# Designing a minibinder for a Corynebacterium HEPN domain protein

The target is a SAV_6107 family HEPN domain-containing protein from an unclassified Corynebacterium.

Target sequence: MGVVVSASTRFQAGQGSAAGFLNRAQVLTREAVQARDHGRLDIALEYAYLASIKVAAAWVSCTVVAKRKRKPRSVFAQLAMVGGEATQWAQRIGAFSQLRCRSLSGLECQLTVEVLDELIELVAEFYNEVDRITVVSYPAAS

Starting binder: MSERERELERELEEAQREYRRAVRDERASAEEIDRIAFRIVALKLELNGKITPGEAARFLRLVA

In silico complex, binder last:
């Protein structure tokens, strides 16, 4: 059993969805940084974007949106349904969706280290916000 | 370039074409689009001879 204040860095029984999503997001973010450092910008972009998907899934999993029978397929559309700050996060990350689509398609895109760093930093901020939210919503070992 | 690398390049080009078709197709599911995207990344990881062995398999496990 972890100390309650450290639950955000430990996997908790009974909270597998959100904690599992955040753990995978953390791994994906590290992979994005490594790929960037090795000059593999398109690979880094995909790792970073997928990390953001896992963070969004963690947030949605803590809300009533996860329980709806009818919800959009996209996790960012689901996140936007949460409202407030969640909608803003969905929009900020969603601004990168066309860049990702062009990269995956093998089309010319404006992928630079600067754009990639912007996304990685944004995903890290997003992670920290959702990690805080999930600690509040699913208190560790209480 | 080896015969294996040529095969992987052809597979990558085919997967990228499939991806472009899928994203334009209103009937394609998000799961199908994700499957193609993950295959594209795995192929890129296999093609980069500077990549740590097993990286493509690790990527696929991470995104499962």
């Amino acid at each position: 059993m972890g100390v309650v204040v450290s639950a955000s860095t430990r996997f908790q029984a009974g909270q597998g969805s959100a904690a599992g999503f955040l753990n995978r997001a953390q791994v994906l973010t590290r992979e994005a940084v490594q790929a960037r450092d090795h000059g593999r910008l398109d690979i880094a972009l995909e790792y970073a974007y997928l990390a953001s998907i896992k963070v969004a899934a963690a947030w949605v999993s803590c809300t009533v949106v996860a329980k709806r029978k009818r919800k959009p397929r996209s996790v960012f559309a689901q996140l936007a349904m949460v409202g407030g700050e969640a909608t803003q996060w969905a929009q900020r990350i969603g601004a990168f969706s066309q860049l990702r689509c062009r990269s995956l398609s093998g089309l010319e895109c404006q992928l630079t280290v600067e754009v990639l760093d912007e996304l990685i930093e944004l995903v890290a901020e997003f992670y920290n916000e959702v990690d805080r939210i999930t600690v509040v919503s699913y208190p560790a070992a209480s | 370039m080896s015969e294996r690398e040529r095969e992987l390049e052809r597979e990558l080009e085919e997967a990228q074409r499939e991806y472009r078709r899928a994203v334009r197709d209103e009937r394609a599911s998000a799961e199908e689009i994700d499957r193609i995207a993950f295959r594209i990344v795995a192929l890129k990881l296999e093609l980069n001879g500077k990549i740590t062995p097993g990286e493509a398999a690790r990527f696929l496990r991470l995104v499962a």

All structures and binding outcomes here are computed predictions, not measurements.

## Mutant 1

True or false: the binder with F38→L and A64→I is predicted to bind less tightly than the starting design, our first incumbent.

Prediction: True, it binds less tightly. Binder F38, on helix 2, rests against target L50, whereas the smaller leucine finds no steady partner. The pose shifts, binder F59 also leaves L50, and the terminal residue's backbone hydrogen bond moves from target R24 to K54. Lost hydrophobic packing is a plausible cause.

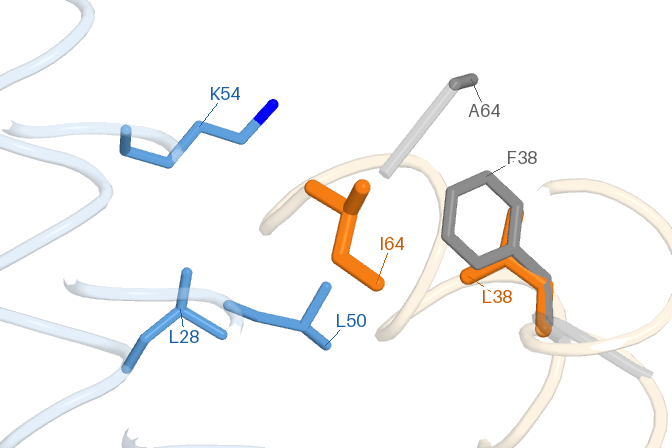
F38→L and A64→I near target L28, L50 and K54, with the old binder overlaid on the new pose, old side chains gray, new ones orange and target residues blue. These views use one predicted model apiece and draw its polar contacts as dashes; the description keeps to bonds found in a majority of the models.

## Mutant 2

Would ordering L45→M with L62→R give me a better predicted binder?

Prediction: No, a worse one. Binder M45 still meets target I43. On helix 3, however, R62 gives up leucine's packing against target V27 and L28 and only grazes target R24, which loses its hydrogen bond to binder A64. A positive charge probably suits this nonpolar patch poorly.

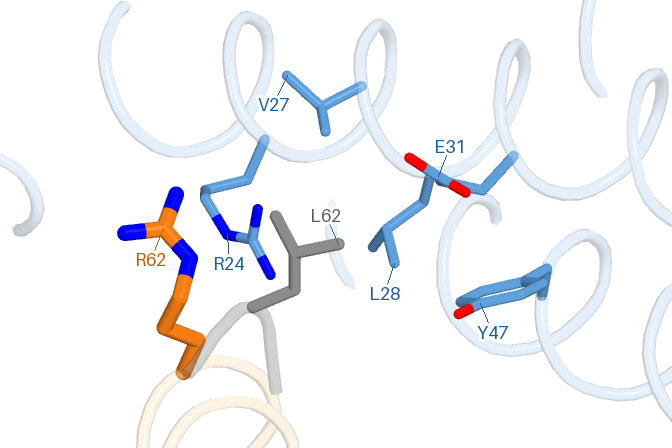
L62→R beside target R24, V27 and L28.

## Mutant 3

Should I prioritize Q16→N with I51→Y when choosing binders to make?

Prediction: Yes, binding rises, and this becomes the incumbent. On helix 1, the shorter N16 keeps glutamine's contact with target S105, adds G106 and hydrogen-bonds to the L104 backbone. Binder loop position 51 has no steady contact before or after, so asparagine is the likelier contributor, though its effect is not isolated.

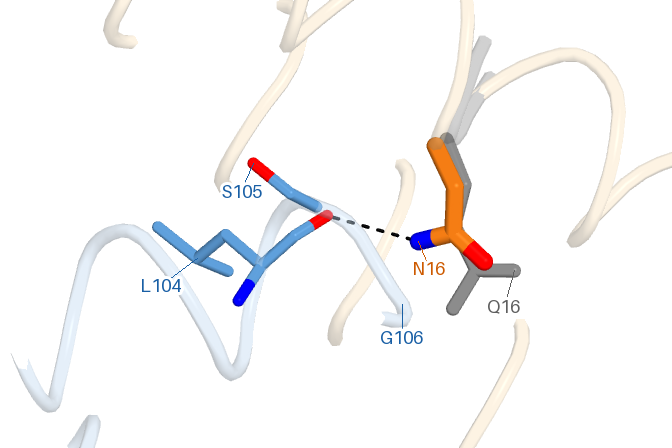
Q16→N beside target L104, S105 and G106.

## Mutant 4

True or false: Y19→F with E55→T is expected to bind less tightly than the incumbent.

Prediction: True, binding weakens. Without the hydroxyl, binder F19 still lies against target C101, L104 and S105. Binder E55 forms a salt bridge with target R40, while neutral T55 merely brushes target Y47. The missing charge pair may outweigh a new contact between binder N48 and target R40.

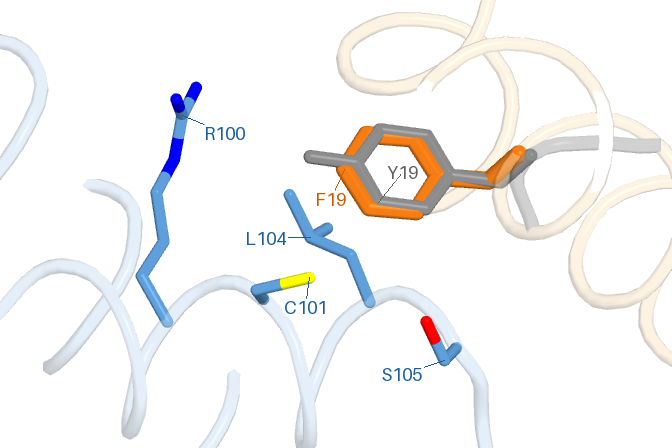
Y19→F beside target C101, L104 and S105.

## Mutant 5

Would ordering N16→S with A64→L improve predicted binding?

Prediction: No, it gives a worse binder. Binder S16 loses the hydrogen bond to target L104 and only skims that residue, S105 and G106, perhaps because serine is too short. At the binder's terminus, a faint contact with target R24 disappears.

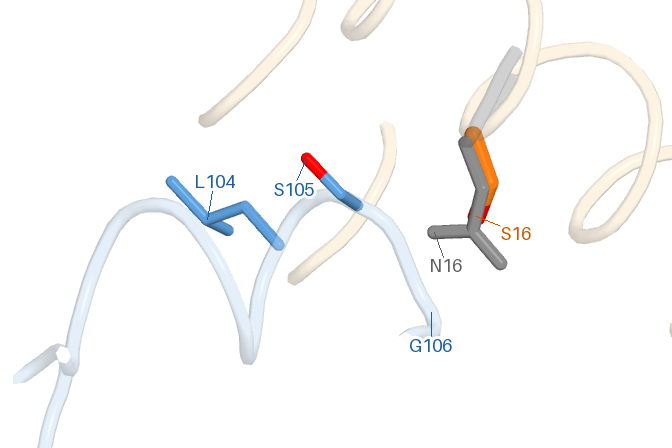
N16→S beside target L104, S105 and G106.

## Mutant 6

Should I prioritize N16→H with K44→L?

Prediction: No, binding falls sharply. Binder H16 preserves the hydrogen bond to target L104. L44 stays against target I43 but cannot replace lysine's salt bridge with target D42, and the bridge from binder E55 to target R40 also goes. These losses suggest that charge pairing matters here.

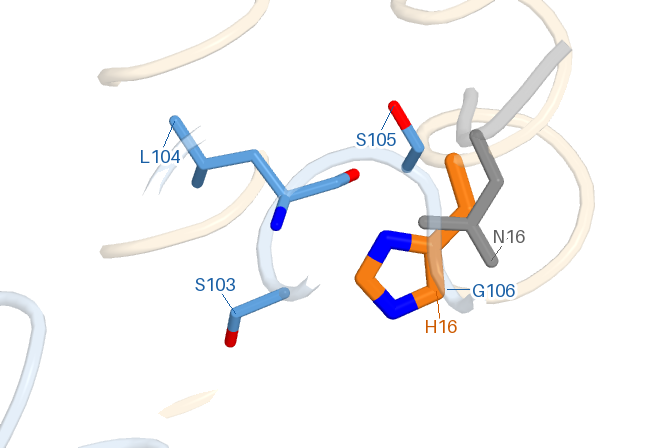
N16→H beside target S103 through G106.

## Mutant 7

True or false: N16→R with K44→L has weaker modelled binding than the incumbent.

Prediction: True, it is weaker. Binder R16 also keeps the hydrogen bond to target L104, while L44 again forfeits the bridge to target D42. Binder V23 gains target C101, but binder A37 leaves L104, and binder E55 approaches the like-charged target E31. Arginine appears less costly than histidine alongside L44, the common suspect.

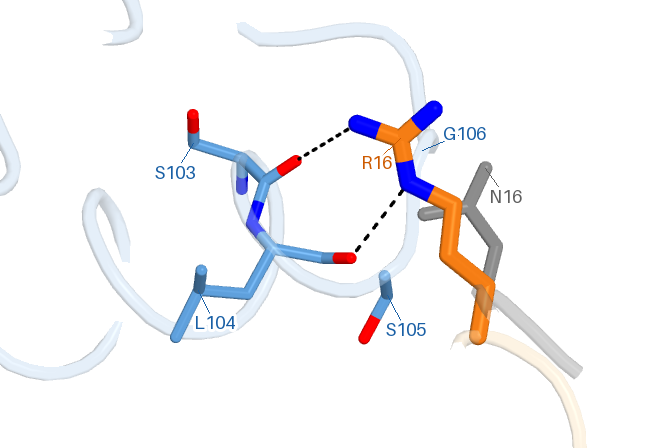
N16→R beside target S103 through G106.

## Mutant 8

Would N16→Q with L62→A give me a better predicted binder than I have now?

Prediction: No, a worse one. Restoring binder Q16 leaves only its contact with target S105. Little A62 loses target V27 and scarcely reaches L28, and binder K44 loses its packing against target D42. Either mutation could be responsible.

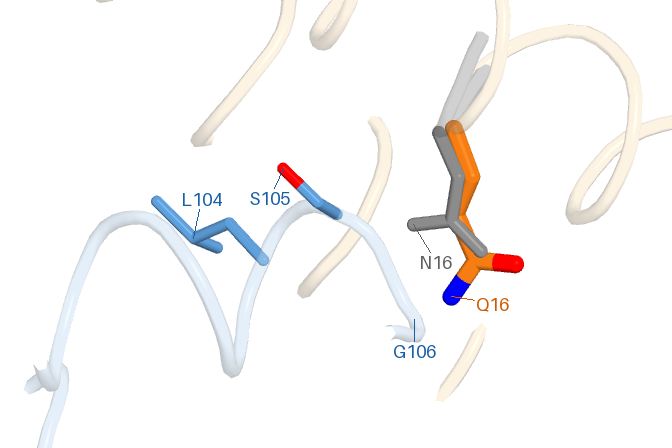
N16→Q beside target L104, S105 and G106.

## Mutant 9

Should E26→L with S29→H be a priority to make?

Prediction: No, binding drops steeply. In the incumbent, both binder loop residues only graze target R73. The mutant cannot be placed reliably on the target, and such faint contacts do not explain so large a loss.

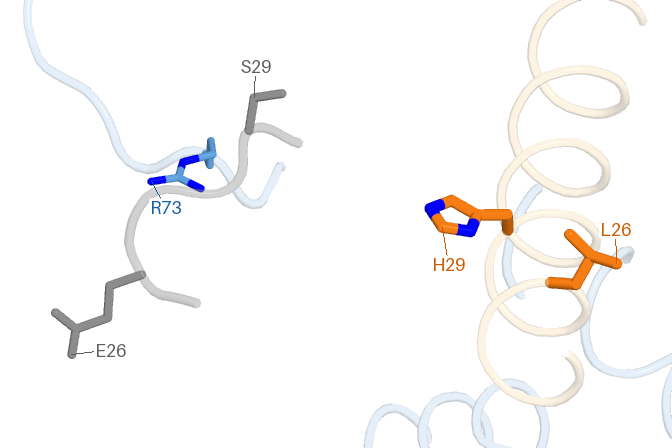
E26→L and S29→H near target R73, overlaid on the incumbent's pose.

## Mutant 10

True or false: R20→N with L45→Y is predicted to bind less tightly than the incumbent.

Prediction: True, far less tightly. Binder R20 hydrogen-bonds to the backbone of target S105 and lies against L107, while binder L45 meets target I43. Asparagine may be too short or tyrosine too bulky, but the mutant has no trustworthy pose in which to check.

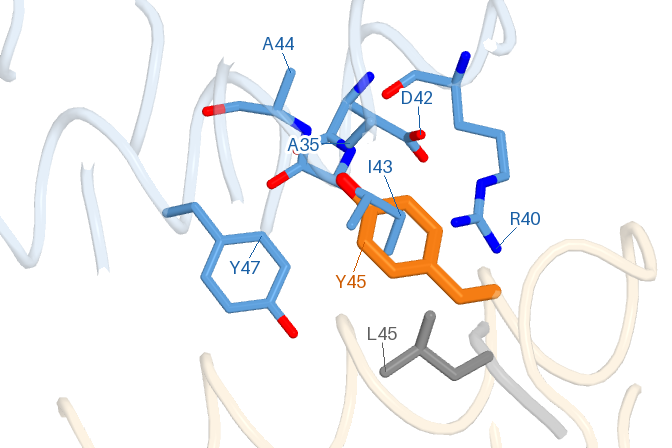
L45→Y near target R40, D42, I43 and Y47, overlaid on the incumbent's pose.

## Mutant 11

Would ordering I33→V with Y51→I give me a better predicted binder?

Prediction: Yes, a better one, which becomes the incumbent. Neither position has a steady contact beforehand. In a shifted pose, binder V33 meets target R73 and binder I51 meets target I43. The backbones of binder A22, V23 and D25 gain hydrogen bonds to R73, whose guanidinium group is a versatile donor.

Binder N16 is retained but loses its contacts. Since I51 has no steady partner in the starting design, its packing seems to depend on the new pose.

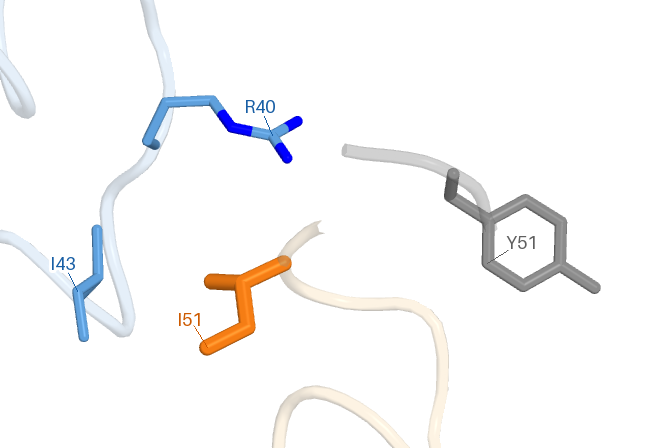
Y51→I near target R40 and I43, with the old binder overlaid on the new pose.

## Mutant 12

True or false: R58→Y with F59→Y lowers computed affinity relative to the incumbent.

Prediction: True, by a large margin. Binder Y58 trades a salt bridge with target E31 for glancing contacts. Binder Y59 keeps target I43, adds R40 and bonds through its backbone to Y47, but stops packing against E46 and Y47. The pose moves, separating binder A30 and V33 from target R73. Contacts gained along helix 2 apparently cannot compensate.

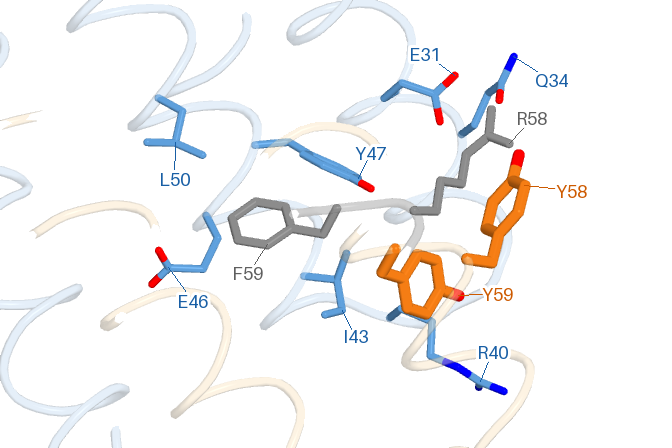
R58→Y and F59→Y among target E31, R40, I43 and Y47.

## Mutant 13

Should I prioritize K50→D with R58→S?

Prediction: No, binding falls greatly. In the incumbent, binder K50 pairs with target D42 and binder R58 with target E31. Reversing one charge and removing the other would plausibly break both bridges, although the mutant's placement is too uncertain to show this.

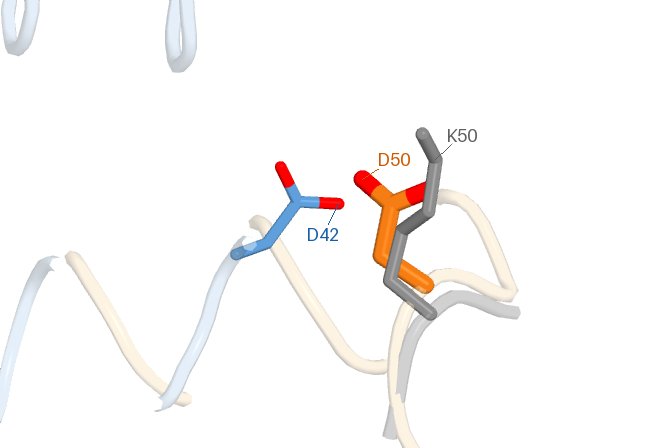
K50→D near target D42, overlaid on the incumbent's pose.

## Mutant 14

True or false: V41→I with F59→Y is expected to bind less tightly than the incumbent.

Prediction: True, it binds less tightly. Binder I41 keeps valine's partners, target E46 and L104. Binder Y59 adds a hydrogen bond to target E46 and contact with L50. Yet the pose shifts, and binder A22, V23 and D25 lose their bonds to target R73, which may cost more than the local gains return.

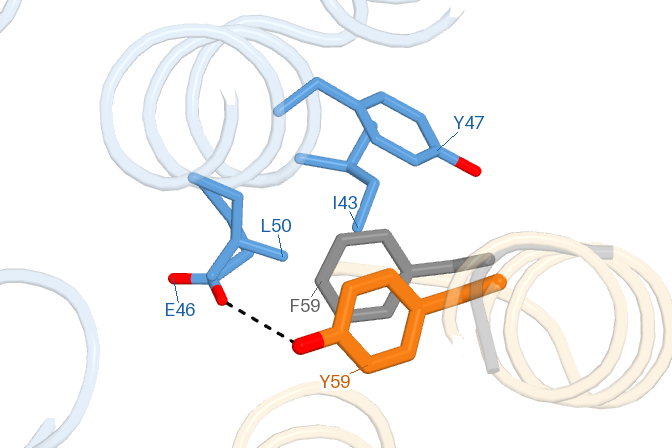
F59→Y among target I43, E46, Y47 and L50.

## Mutant 15

Would ordering V41→I with R58→E improve predicted binding?

Prediction: No, it gives a worse binder. Binder I41 again keeps the same partners, while E58 turns the salt bridge with target E31 into a meeting of negative charges. Binder K50 loses its backbone bond to target R40, and binder L62 leaves target L28. Repulsion is a likely cause, though I41 may contribute.

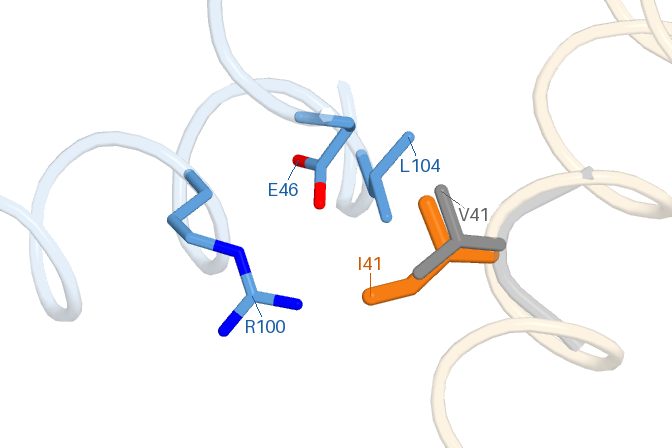
V41→I beside target E46, R100 and L104.

## Mutant 16

Should I prioritize A28→G with A37→E?

Prediction: Yes, binding rises, and both mutations are kept. Binder A37 has no steady partner in the incumbent, but the longer, negative glutamate forms a salt bridge with target R100. Binder G28 loses a backbone hydrogen bond to target R73, while binder N48 gains a bond to the backbone of target L104. The bridge is an appealing explanation, but glycine's flexibility could also help.

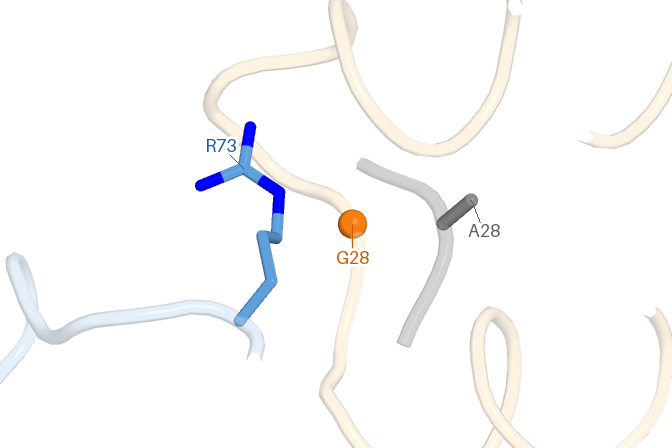
A28→G beside target R73.

## What this target wants

Mutant 16 is the best design, with far better predicted binding than the start and a confidently modelled interface. It carries Q16→N, A28→G, I33→V and A37→E.

Final binder: MSERERELERELEEANREYRRAVRDERGSAEEVDRIEFRIVALKLELNGKITPGEAARFLRLVA

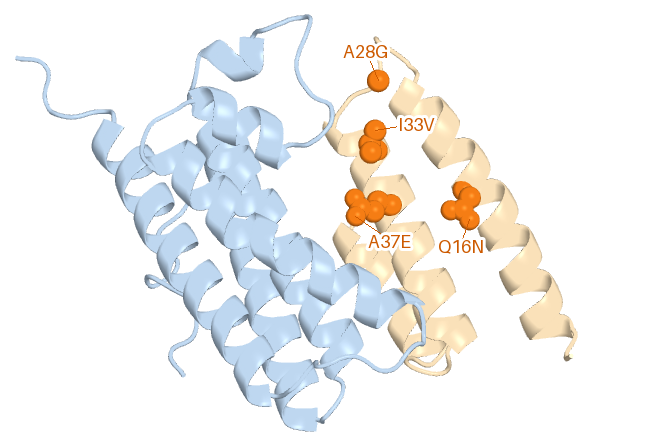
The final complex, with the target pale blue, the binder pale orange and side chains that differ from the start as orange spheres.

The predictions favor a hydrophobic face on helices 2 and 3. Binder F38 covers target L50 and I53, binder V41 and L45 meet target L104, and binder L45 and the loop's I51 meet target I43. Binder F59 spans target I43, E46, Y47 and L50, while binder L62 covers target V27 and L28.

Around that face, they favor complementary charges: binder E37, K50, E55 and R58 opposite target R100, D42, R40 and E31, respectively. Target R73 is held by the binder's D25 backbone and the small side chains of A30 and V33.

They disfavor shrinking binder F38 or L62, putting a positive charge at 62 or tyrosine at 59, and removing or reversing the charges at 44, 50, 55 and 58. Because every mutant carries two mutations, these preferences at single positions remain inferences.